User: How does this starting nanobody (VHH) sit on its target, a bacterial RiboL-PSP-HEPN domain-containing protein?

Target: MHEFDELAEHCAIFTLDALRIANEATVEALHTSGATRLVQTLKMIQLQKVILAVGMFSIFEASLQSRLDCRDGFREAKSELERQGENDLKEGFEDLIDAINALKHGEGRSYKKLVAKAKKLPFRVKQPNEAFYFEGDISEPDTLIQVDDAFVQHCGTVISTVYKVVIGRN

Starting design: EVQLVESGGGLVQAGGSLRLSCAASGSTISYSSMGWYRQAPGKQRVVVASISSSGSPYYSNSVKGRFTISRDNAKNTVYLQMNSLKPEDTAVYYCWLIDYYGRQYWGQGTQVTVSS

The predicted pose of the binder on its target:
Amino acid sequence: MHEFDELAEHCAIFTLDALRIANEATVEALHTSGATRLVQTLKMIQLQKVILAVGMFSIFEASLQSRLDCRDGFREAKSELERQGENDLKEGFEDLIDAINALKHGEGRSYKKLVAKAKKLPFRVKQPNEAFYFEGDISEPDTLIQVDDAFVQHCGTVISTVYKVVIGRN
Amino acid sequence: EVQLVESGGGLVQAGGSLRLSCAASGSTISYSSMGWYRQAPGKQRVVVASISSSGSPYYSNSVKGRFTISRDNAKNTVYLQMNSLKPEDTAVYYCWLIDYYGRQYWGQGTQVTVSS
């Protein structure tokens, strides 16, 4: 019955737990070795969270287009959220779409919108004058949006909730 | 302000069962993902089970087939039925909620101790 929206959230939780295990093993190895490949492994683990978030939204967009029989699934989903009076959910959805666009495309309209409202967001946006999210973190990603476990979990929750409201399952 | 209150923990013999409950107040859980994490001494807090706002459950490999998560939105409550308990299930179990704004909430935790 529930397919993509359920699998997306399951995939997020499953993948984050697997990445936690890999991260713990790599950090443990680093305590006894300074090998460059271990630092690169931490960076790859972090990159997989970015890939997962972008992929979740990309496939969700396609799923919405198929289920709504439309050319722009996100636009139609936002219109339906507005029609149902779900303005707060719509805003959260739009913020995550902008975050995904900034991850994909870099500095542009979506990034500028997020910078302007950064203090209201539940996720961290790298400000134009910031070099690092955390100085000294050698595994820190070079991305405009900080993608941590909370961000990926947030993506999963919004996808599942938007799907439930827009498609009307149950 | 969302608050999560766990109940149902305690001491149980290996092979036994417990049911944990997590009651939410301050907001409906209808648009939230919820779950259970556990933390054994000296270890990180790790996922046990989660349940989406649409009711889809996920289980870690260590508990799959033994634990069942469920939600009752009308009672604003999430449950974890724990069967065939093992000593390695001994931990503090935390209720977790994330809303669609990305705000996360944690309960204070309930101790589960499984004696051999």
């Amino acid at each position: 019955m529930h397919e993509f929206d359920e699998l997306a959230e399951h995939c997020a939780i499953f993948t984050l737990d697997a990445l936690r295990i890999a991260n713990e093993a790599t950090v443990e190895a680093l305590h006894t070795s300074g090998a460059t490949r271990l630092v690169q492994t931490l960076k790859m683990i972090q990159l997989q969270k970015v890939i997962l978030a972008v992929g979740m939204f990309s496939i969700f967009e396609a799923s919405l287009q198929s289920r709504l029989d439309c050319r722009d699934g996100f636009r139609e989903a936002k219109s339906e959220l507005e029609r149902q009076g779900e303005n707060d959910l719509k805003e959260g959805f739009e913020d995550l779409i902008d975050a995904i666009n900034a991850l994909k495309h870099g500095e542009g309209r979506s990034y500028k919108k997020l910078v302007a409202k950064a203090k209201k967001l539940p996720f961290r946006v790298k400000q134009p004058n910031e070099a690092f999210y955390f100085e000294g973190d050698i595994s820190e990603p070079d991305t405009l949006i900080q993608v941590d476990d909370a961000f990926v979990q947030h993506c999963g929750t919004v996808i599942s909730t938007v799907y439930k409201v827009v498609i009307g399952r149950n | 302000e969302v608050q999560l209150v766990e109940s149902g923990g305690g001491l149980v013999q290996a092979g036994g069962s417990l049911r944990l409950s997590c009651a939410a107040s301050g907001s409906t859980i209808s648009y939230s993902s919820m779950g259970w994490y556990r933390q054994a001494p000296g270890k990180q807090r790790v996922v046990v089970a989660s349940i989406s706002s649409s009711g889809s459950p996920y289980y870690s490999n260590s508990v799959k087939g033994r634990f069942t998560i469920s939600r009752d939105n009308a009672k604003n409550t999430v449950y974890l039925q724990m069967n065939s308990l093992k000593p390695e299930d001994t931990a503090v179990y935390y209720c977790w909620l994330i809303d669609y704004y990305g705000r996360q909430y944690w309960g204070q935790g309930t101790q589960v101790t499984v004696s051999s």

Expert: It lies across a mostly helical surface, using its three CDR loops and part of its framework. Numbering is sequential along each chain and follows no antibody scheme.

The binder's CDR1 meets target E9, E86 and the helical stretch from T157 to V165. CDR2 rests on target E6, H10, I13 and F14 and reaches T161 and K164, while CDR3 covers target D88, L89, Q153 and H154. Framework residues extend the interface along target I13, D17, R20 and E24. All structures and binding outcomes here are a computational model's predictions, not experimental observations.

User: What does Y31W do in the first round?

Expert: Predicted binding is greatly reduced. In CDR1, Y31 hydrogen-bonds to target E86 and lies against E86, T161 and V165. Tryptophan keeps the T161 and V165 contacts but loses E86, and binder S53 loses its hydrogen bond to target T161. The indole probably cannot place a donor where the tyrosine hydroxyl meets the carboxylate.

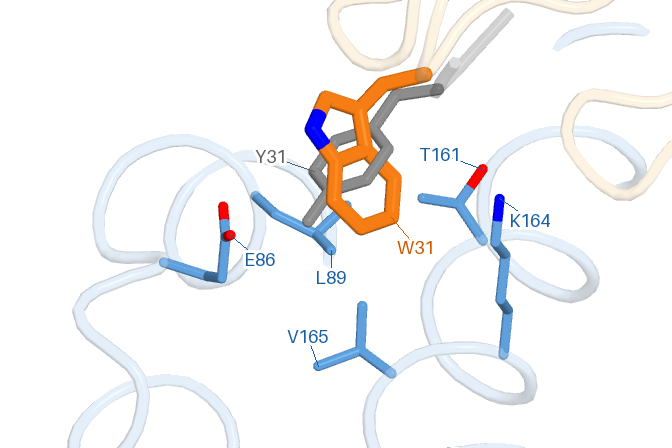
Y31W near target E86, T161 and V165, with the old side chain gray, the new one orange and target residues blue. Each close-up shows one of several predicted models, with close polar atoms joined by dashes; the text goes by what most predictions agree on, which may be fewer bonds.

User: What about Y58F?

Expert: It is far inferior to the start by the score. Y58 in CDR2 rests against target H10, I13 and F14, whereas the phenylalanine variant has no reliable placement. Only the hydroxyl is removed, and it has no predicted hydrogen bond to the target, so the contacts do not explain the loss.

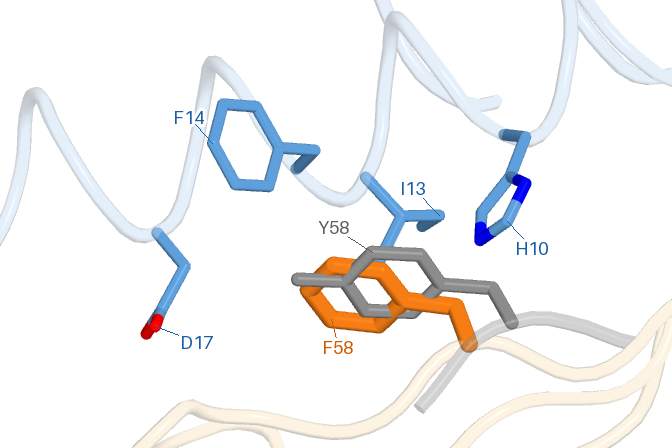
Y58F beside target H10, I13, F14 and D17.

User: How does S54D/D99R fare?

Expert: The pair is expected to hurt badly. Binder S54 only grazes target D5 and S160, as D99 does target H154 and T157, and the variant has no dependable bound structure. An aspartate near target D5 may be repelled, and arginine reverses a CDR3 charge while adding bulk, but their effects cannot be separated.

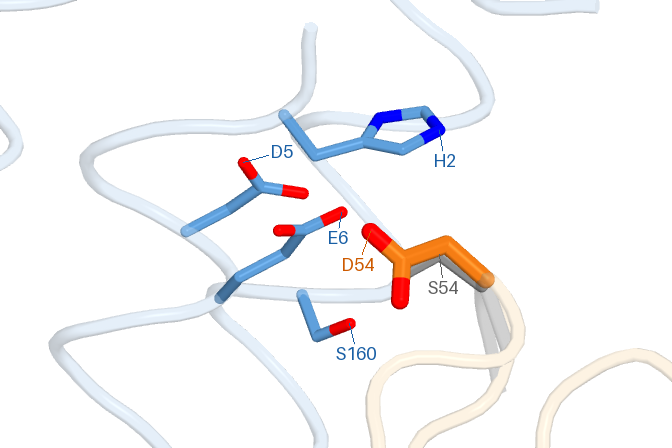
S54D laid onto the earlier design's pose, near target D5, E6 and S160.

User: And Y31T/Y58E?

Expert: It underperforms severely in silico, with no convincing docked arrangement. Threonine is probably too short to reach target E86 as Y31 does. Glutamate puts a charge where Y58 covers the nonpolar target residues I13 and F14. Either change could be responsible.

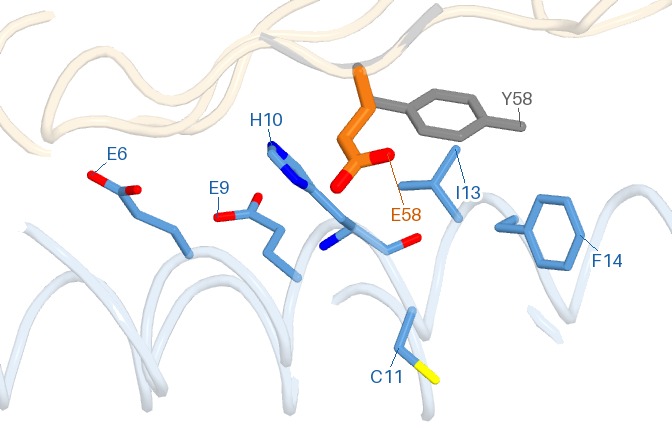
Y58E overlaid on the earlier design's pose, with target E9, H10, I13 and F14.

User: What happens with Y31I/G102S?

Expert: This is computed to be strongly unfavorable, and the binder's position becomes uncertain. Isoleucine cannot reproduce the hydrogen bond from Y31 to target E86. G102 in CDR3 bonds through its backbone to target H154, and adding a side chain might distort that part of the loop.

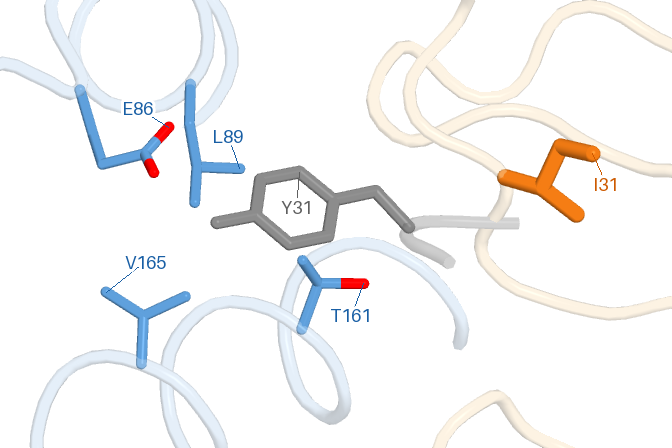
Y31I placed on the earlier design's pose, among target E86, L89, T161 and V165.

User: What is the prediction for S33L/Y58L?

Expert: Predicted binding is sharply reduced, and no trustworthy complex emerges. S33 in CDR1 hydrogen-bonds to target E9 and T157, which a leucine side chain cannot do. At binder position 58, leucine stays hydrophobic but gives up the flat ring against target H10, I13 and F14. Both losses may contribute.

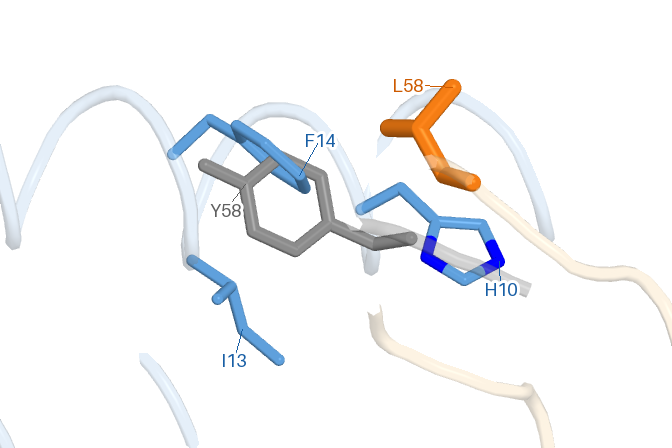
Y58L next to target H10, I13 and F14.

User: How about S33Y alone?

Expert: It is expected to hurt greatly, and the model cannot place the variant with confidence. Tyrosine retains a hydroxyl but carries it much farther from the backbone. The space where serine meets target E9 and T157 probably suits a small polar residue.

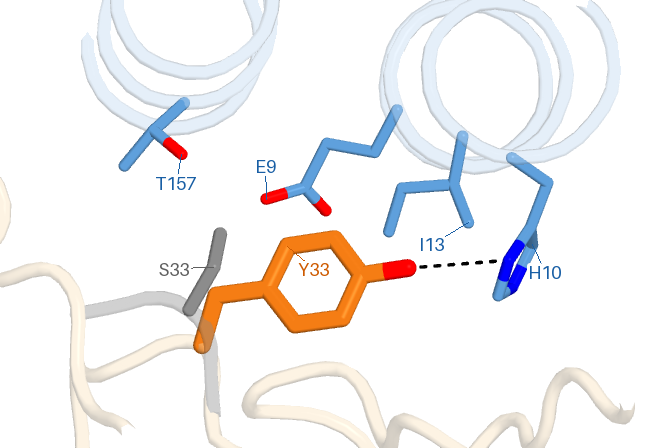
S33Y with target E9, H10, I13 and T157.

User: What does S50L/I98W give?

Expert: It is inferior by the score, and the binder adopts a different pose. I98 in CDR3 originally sits against target Q153 and H154, whereas W98 contacts target E3, R67, K164 and I167 and hydrogen-bonds to D5. Binder position 50 goes from skimming target I13 to skimming K164 and V165. The combined bulk may not fit the original interface.

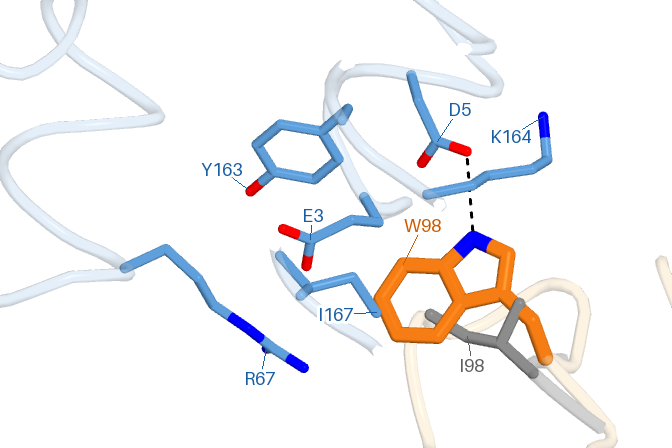
I98W near target E3, D5, R67, K164 and I167, with the old binder laid onto the new pose.

User: And I98N?

Expert: It underperforms in silico. Asparagine hydrogen-bonds to target T157 and the backbone of Q153, replacing isoleucine's packing against Q153 and H154. The new bonds may not repay the lost nonpolar contact and the cost of stripping water from an amide.

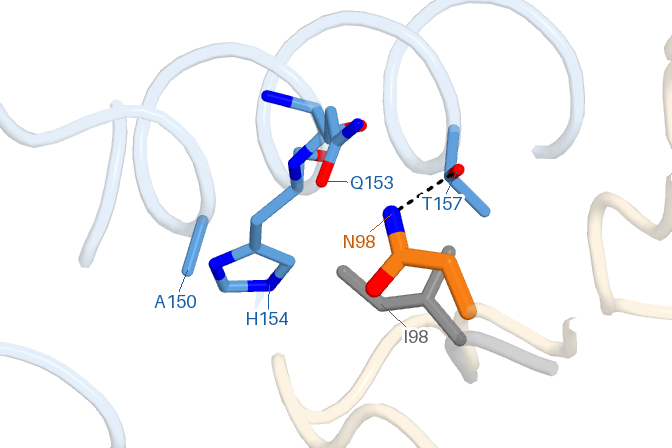
I98N among target A150, Q153, H154 and T157.

User: Where does Y58V land?

Expert: It is computed to be highly unfavorable, with no credible binding pose. Valine is short and branched, so it probably cannot span target H10, I13 and F14 as tyrosine does. Together with Y58F, this suggests that hydrophobicity alone is insufficient here.

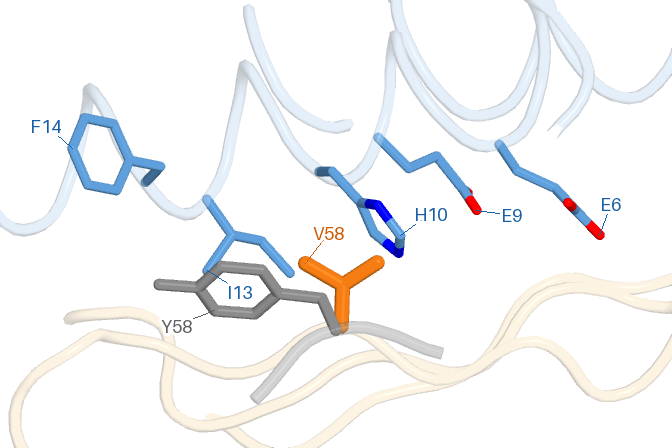
Y58V facing target E6, E9, H10, I13 and F14.

User: What about S56T/P57G?

Expert: Predicted binding is much reduced, and the complex is poorly defined. In CDR2, S56 touches target E6 and hydrogen-bonds to H10, which also bonds to the backbone of binder P57. Threonine could crowd this spot, while glycine could loosen a loop that proline holds in shape.

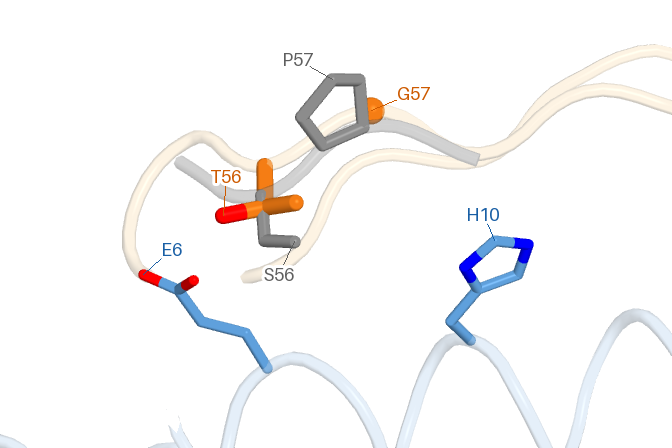
S56T/P57G beside target E6 and H10.

User: How does D99N/Y101T compare?

Expert: It outperforms the start in silico and becomes the best design so far, so both CDR3 changes carry forward. N99, like the aspartate, only brushes target H154 and T157. T101 gives up tyrosine's hydrogen bond and packing with target D88 for faint contact with P122 and H154. Binder S53 also loses its bond to target T161.

These contacts do not explain the gain. Removing a negative charge near an acidic target might help, but neither change is tested alone.

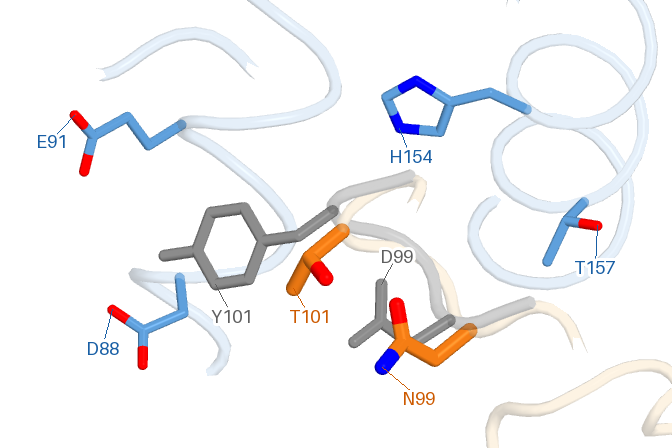
D99N/Y101T with target D88, E91, H154 and T157.

User: On that background, what does Y58T/I98R do?

Expert: It is far inferior by the score and yields no reliable structure for the complex. Threonine removes the ring lying on target H10, I13 and F14, while arginine brings a long, charged chain to where isoleucine meets target Q153 and H154. Both patches are plausibly disturbed.

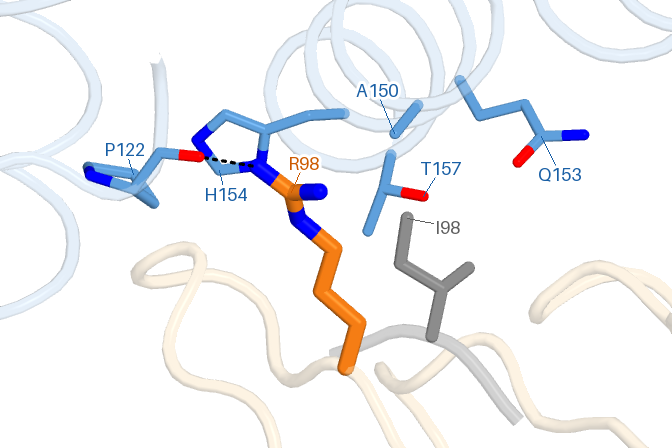
I98R near target A150, Q153, H154 and T157.

User: And Y58V/Q104F?

Expert: The combination is expected to hurt severely, and its docking is uncertain. Phenylalanine cannot make the hydrogen bond from binder Q104 to target Q153. However, Y58V alone is already very unfavorable on the starting design, so this round says little about position 104.

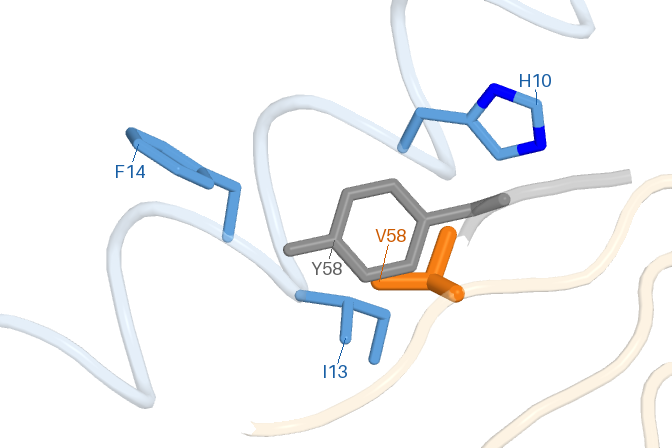
Y58V alongside target H10, I13 and F14.

User: What comes of S52K/Y58S?

Expert: It underperforms by a wide margin in silico, without a well-defined pose. S52 in CDR2 lightly touches target E9 and S160. Lysine might pair with E9 or might crowd the site, but its effect cannot be separated from the loss of the ring at binder position 58.

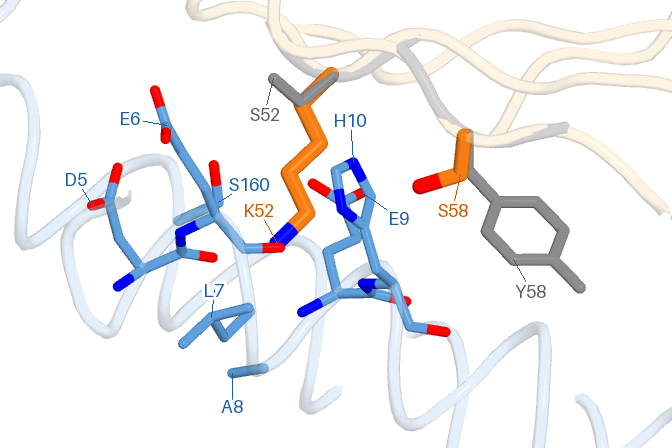
S52K/Y58S laid onto the earlier design's pose, near target E6, E9, H10 and S160.

User: How does S53V fare?

Expert: Predicted binding is greatly improved, and S53V joins D99N/Y101T in the best design so far. S53 in CDR2 has a backbone hydrogen bond to target K164. V53 instead bonds through its backbone to target E9 and nestles against S160. Elsewhere, binder S54 gains a hydrogen bond to target E6, and Y31 gains packing against target V165 relative to the preceding design.

With serine's bond to target T161 already gone, a compact nonpolar side chain probably sacrifices little and seats the loop better.

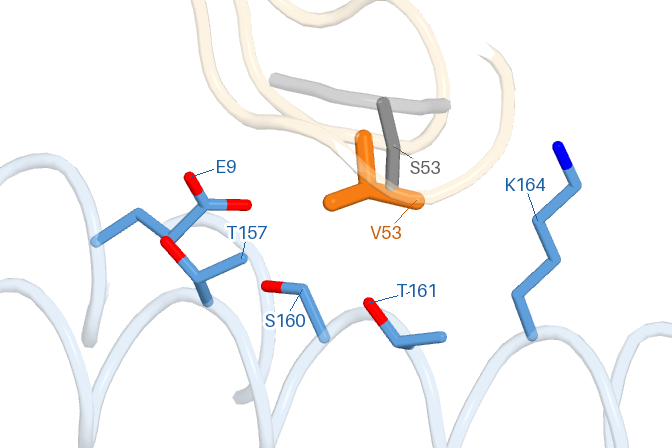
S53V among target E9, S160, T161 and K164.

User: What about V53Y?

Expert: It is computed to be strongly unfavorable, so valine stays. Tyrosine makes no lasting target contact, giving up E9 and S160. Also lost are the hydrogen bonds from binder S33 to target T157 and from the S56 backbone to target H10, plus the packing of binder W96 against target Q153. The ring is probably too large and displaces its neighbors.

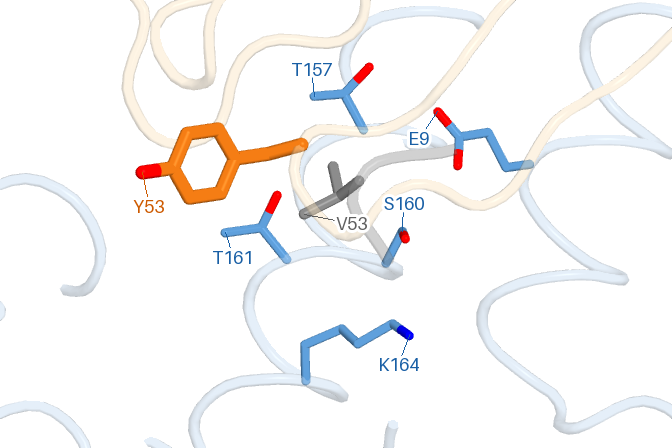
V53Y with target E9, T157, S160 and K164.

User: And T101H?

Expert: Predicted binding is essentially unchanged, and threonine is kept. T101 makes only glancing contact with target P122 and H154, and histidine adds an equally faint touch on D88. Both seem to sit at the rim of the interface.

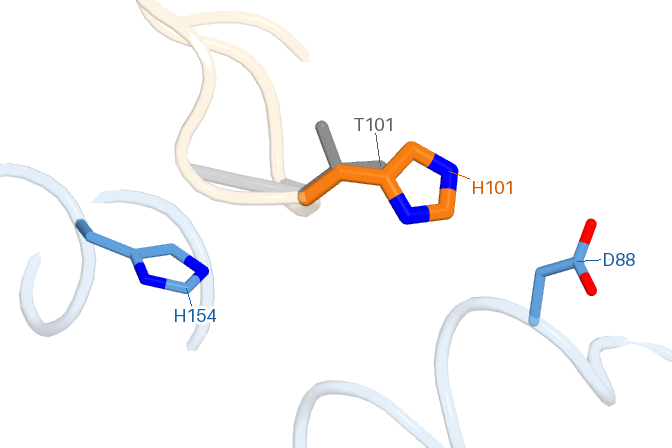
T101H near target D88 and H154.

User: Which design is best overall?

Expert: The one carrying S53V/D99N/Y101T is far superior to the start by the score, and its interface is predicted with confidence.

Final design: EVQLVESGGGLVQAGGSLRLSCAASGSTISYSSMGWYRQAPGKQRVVVASISVSGSPYYSNSVKGRFTISRDNAKNTVYLQMNSLKPEDTAVYYCWLINYTGRQYWGQGTQVTVSS

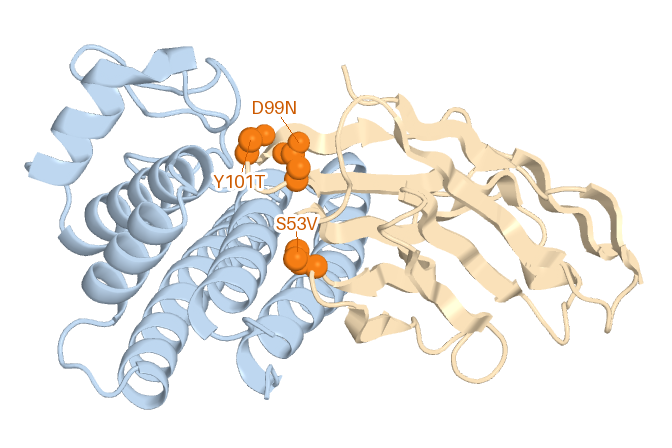
The whole final complex, with the target pale blue, the binder pale orange and the S53V/D99N/Y101T side chains as orange spheres.

User: What does this target want from a binder?

Expert: The predictions favor tyrosine at binder position 31, bonding to target E86 while covering T161 and V165, and at position 58, over target H10, I13 and F14. Even aromatic substitutes are expected to hurt. They also favor compact residues nearby: a polar serine at 33 for target E9 and T157, and a nonpolar valine at 53 against target S160, the clearest gain from a single change.

In CDR3, they prefer isoleucine at 98 against target Q153 and H154, along with the N99/T101 pair, although 101 also tolerates histidine. The modelled interface further rests on backbone hydrogen bonds from binder S56 and P57 to target H10, and from Y100 and G102 to target H154. Binder Y37, W96 and Q104 surround target Q153, and framework Q44, V46 and V47 line the target helix from I13 to E24, though none of these supporting positions is tested alone.

The predictions argue against large rings at 33 or 53, against replacing Y31 or Y58, and against trading the nonpolar packing at 98 for hydrogen bonds.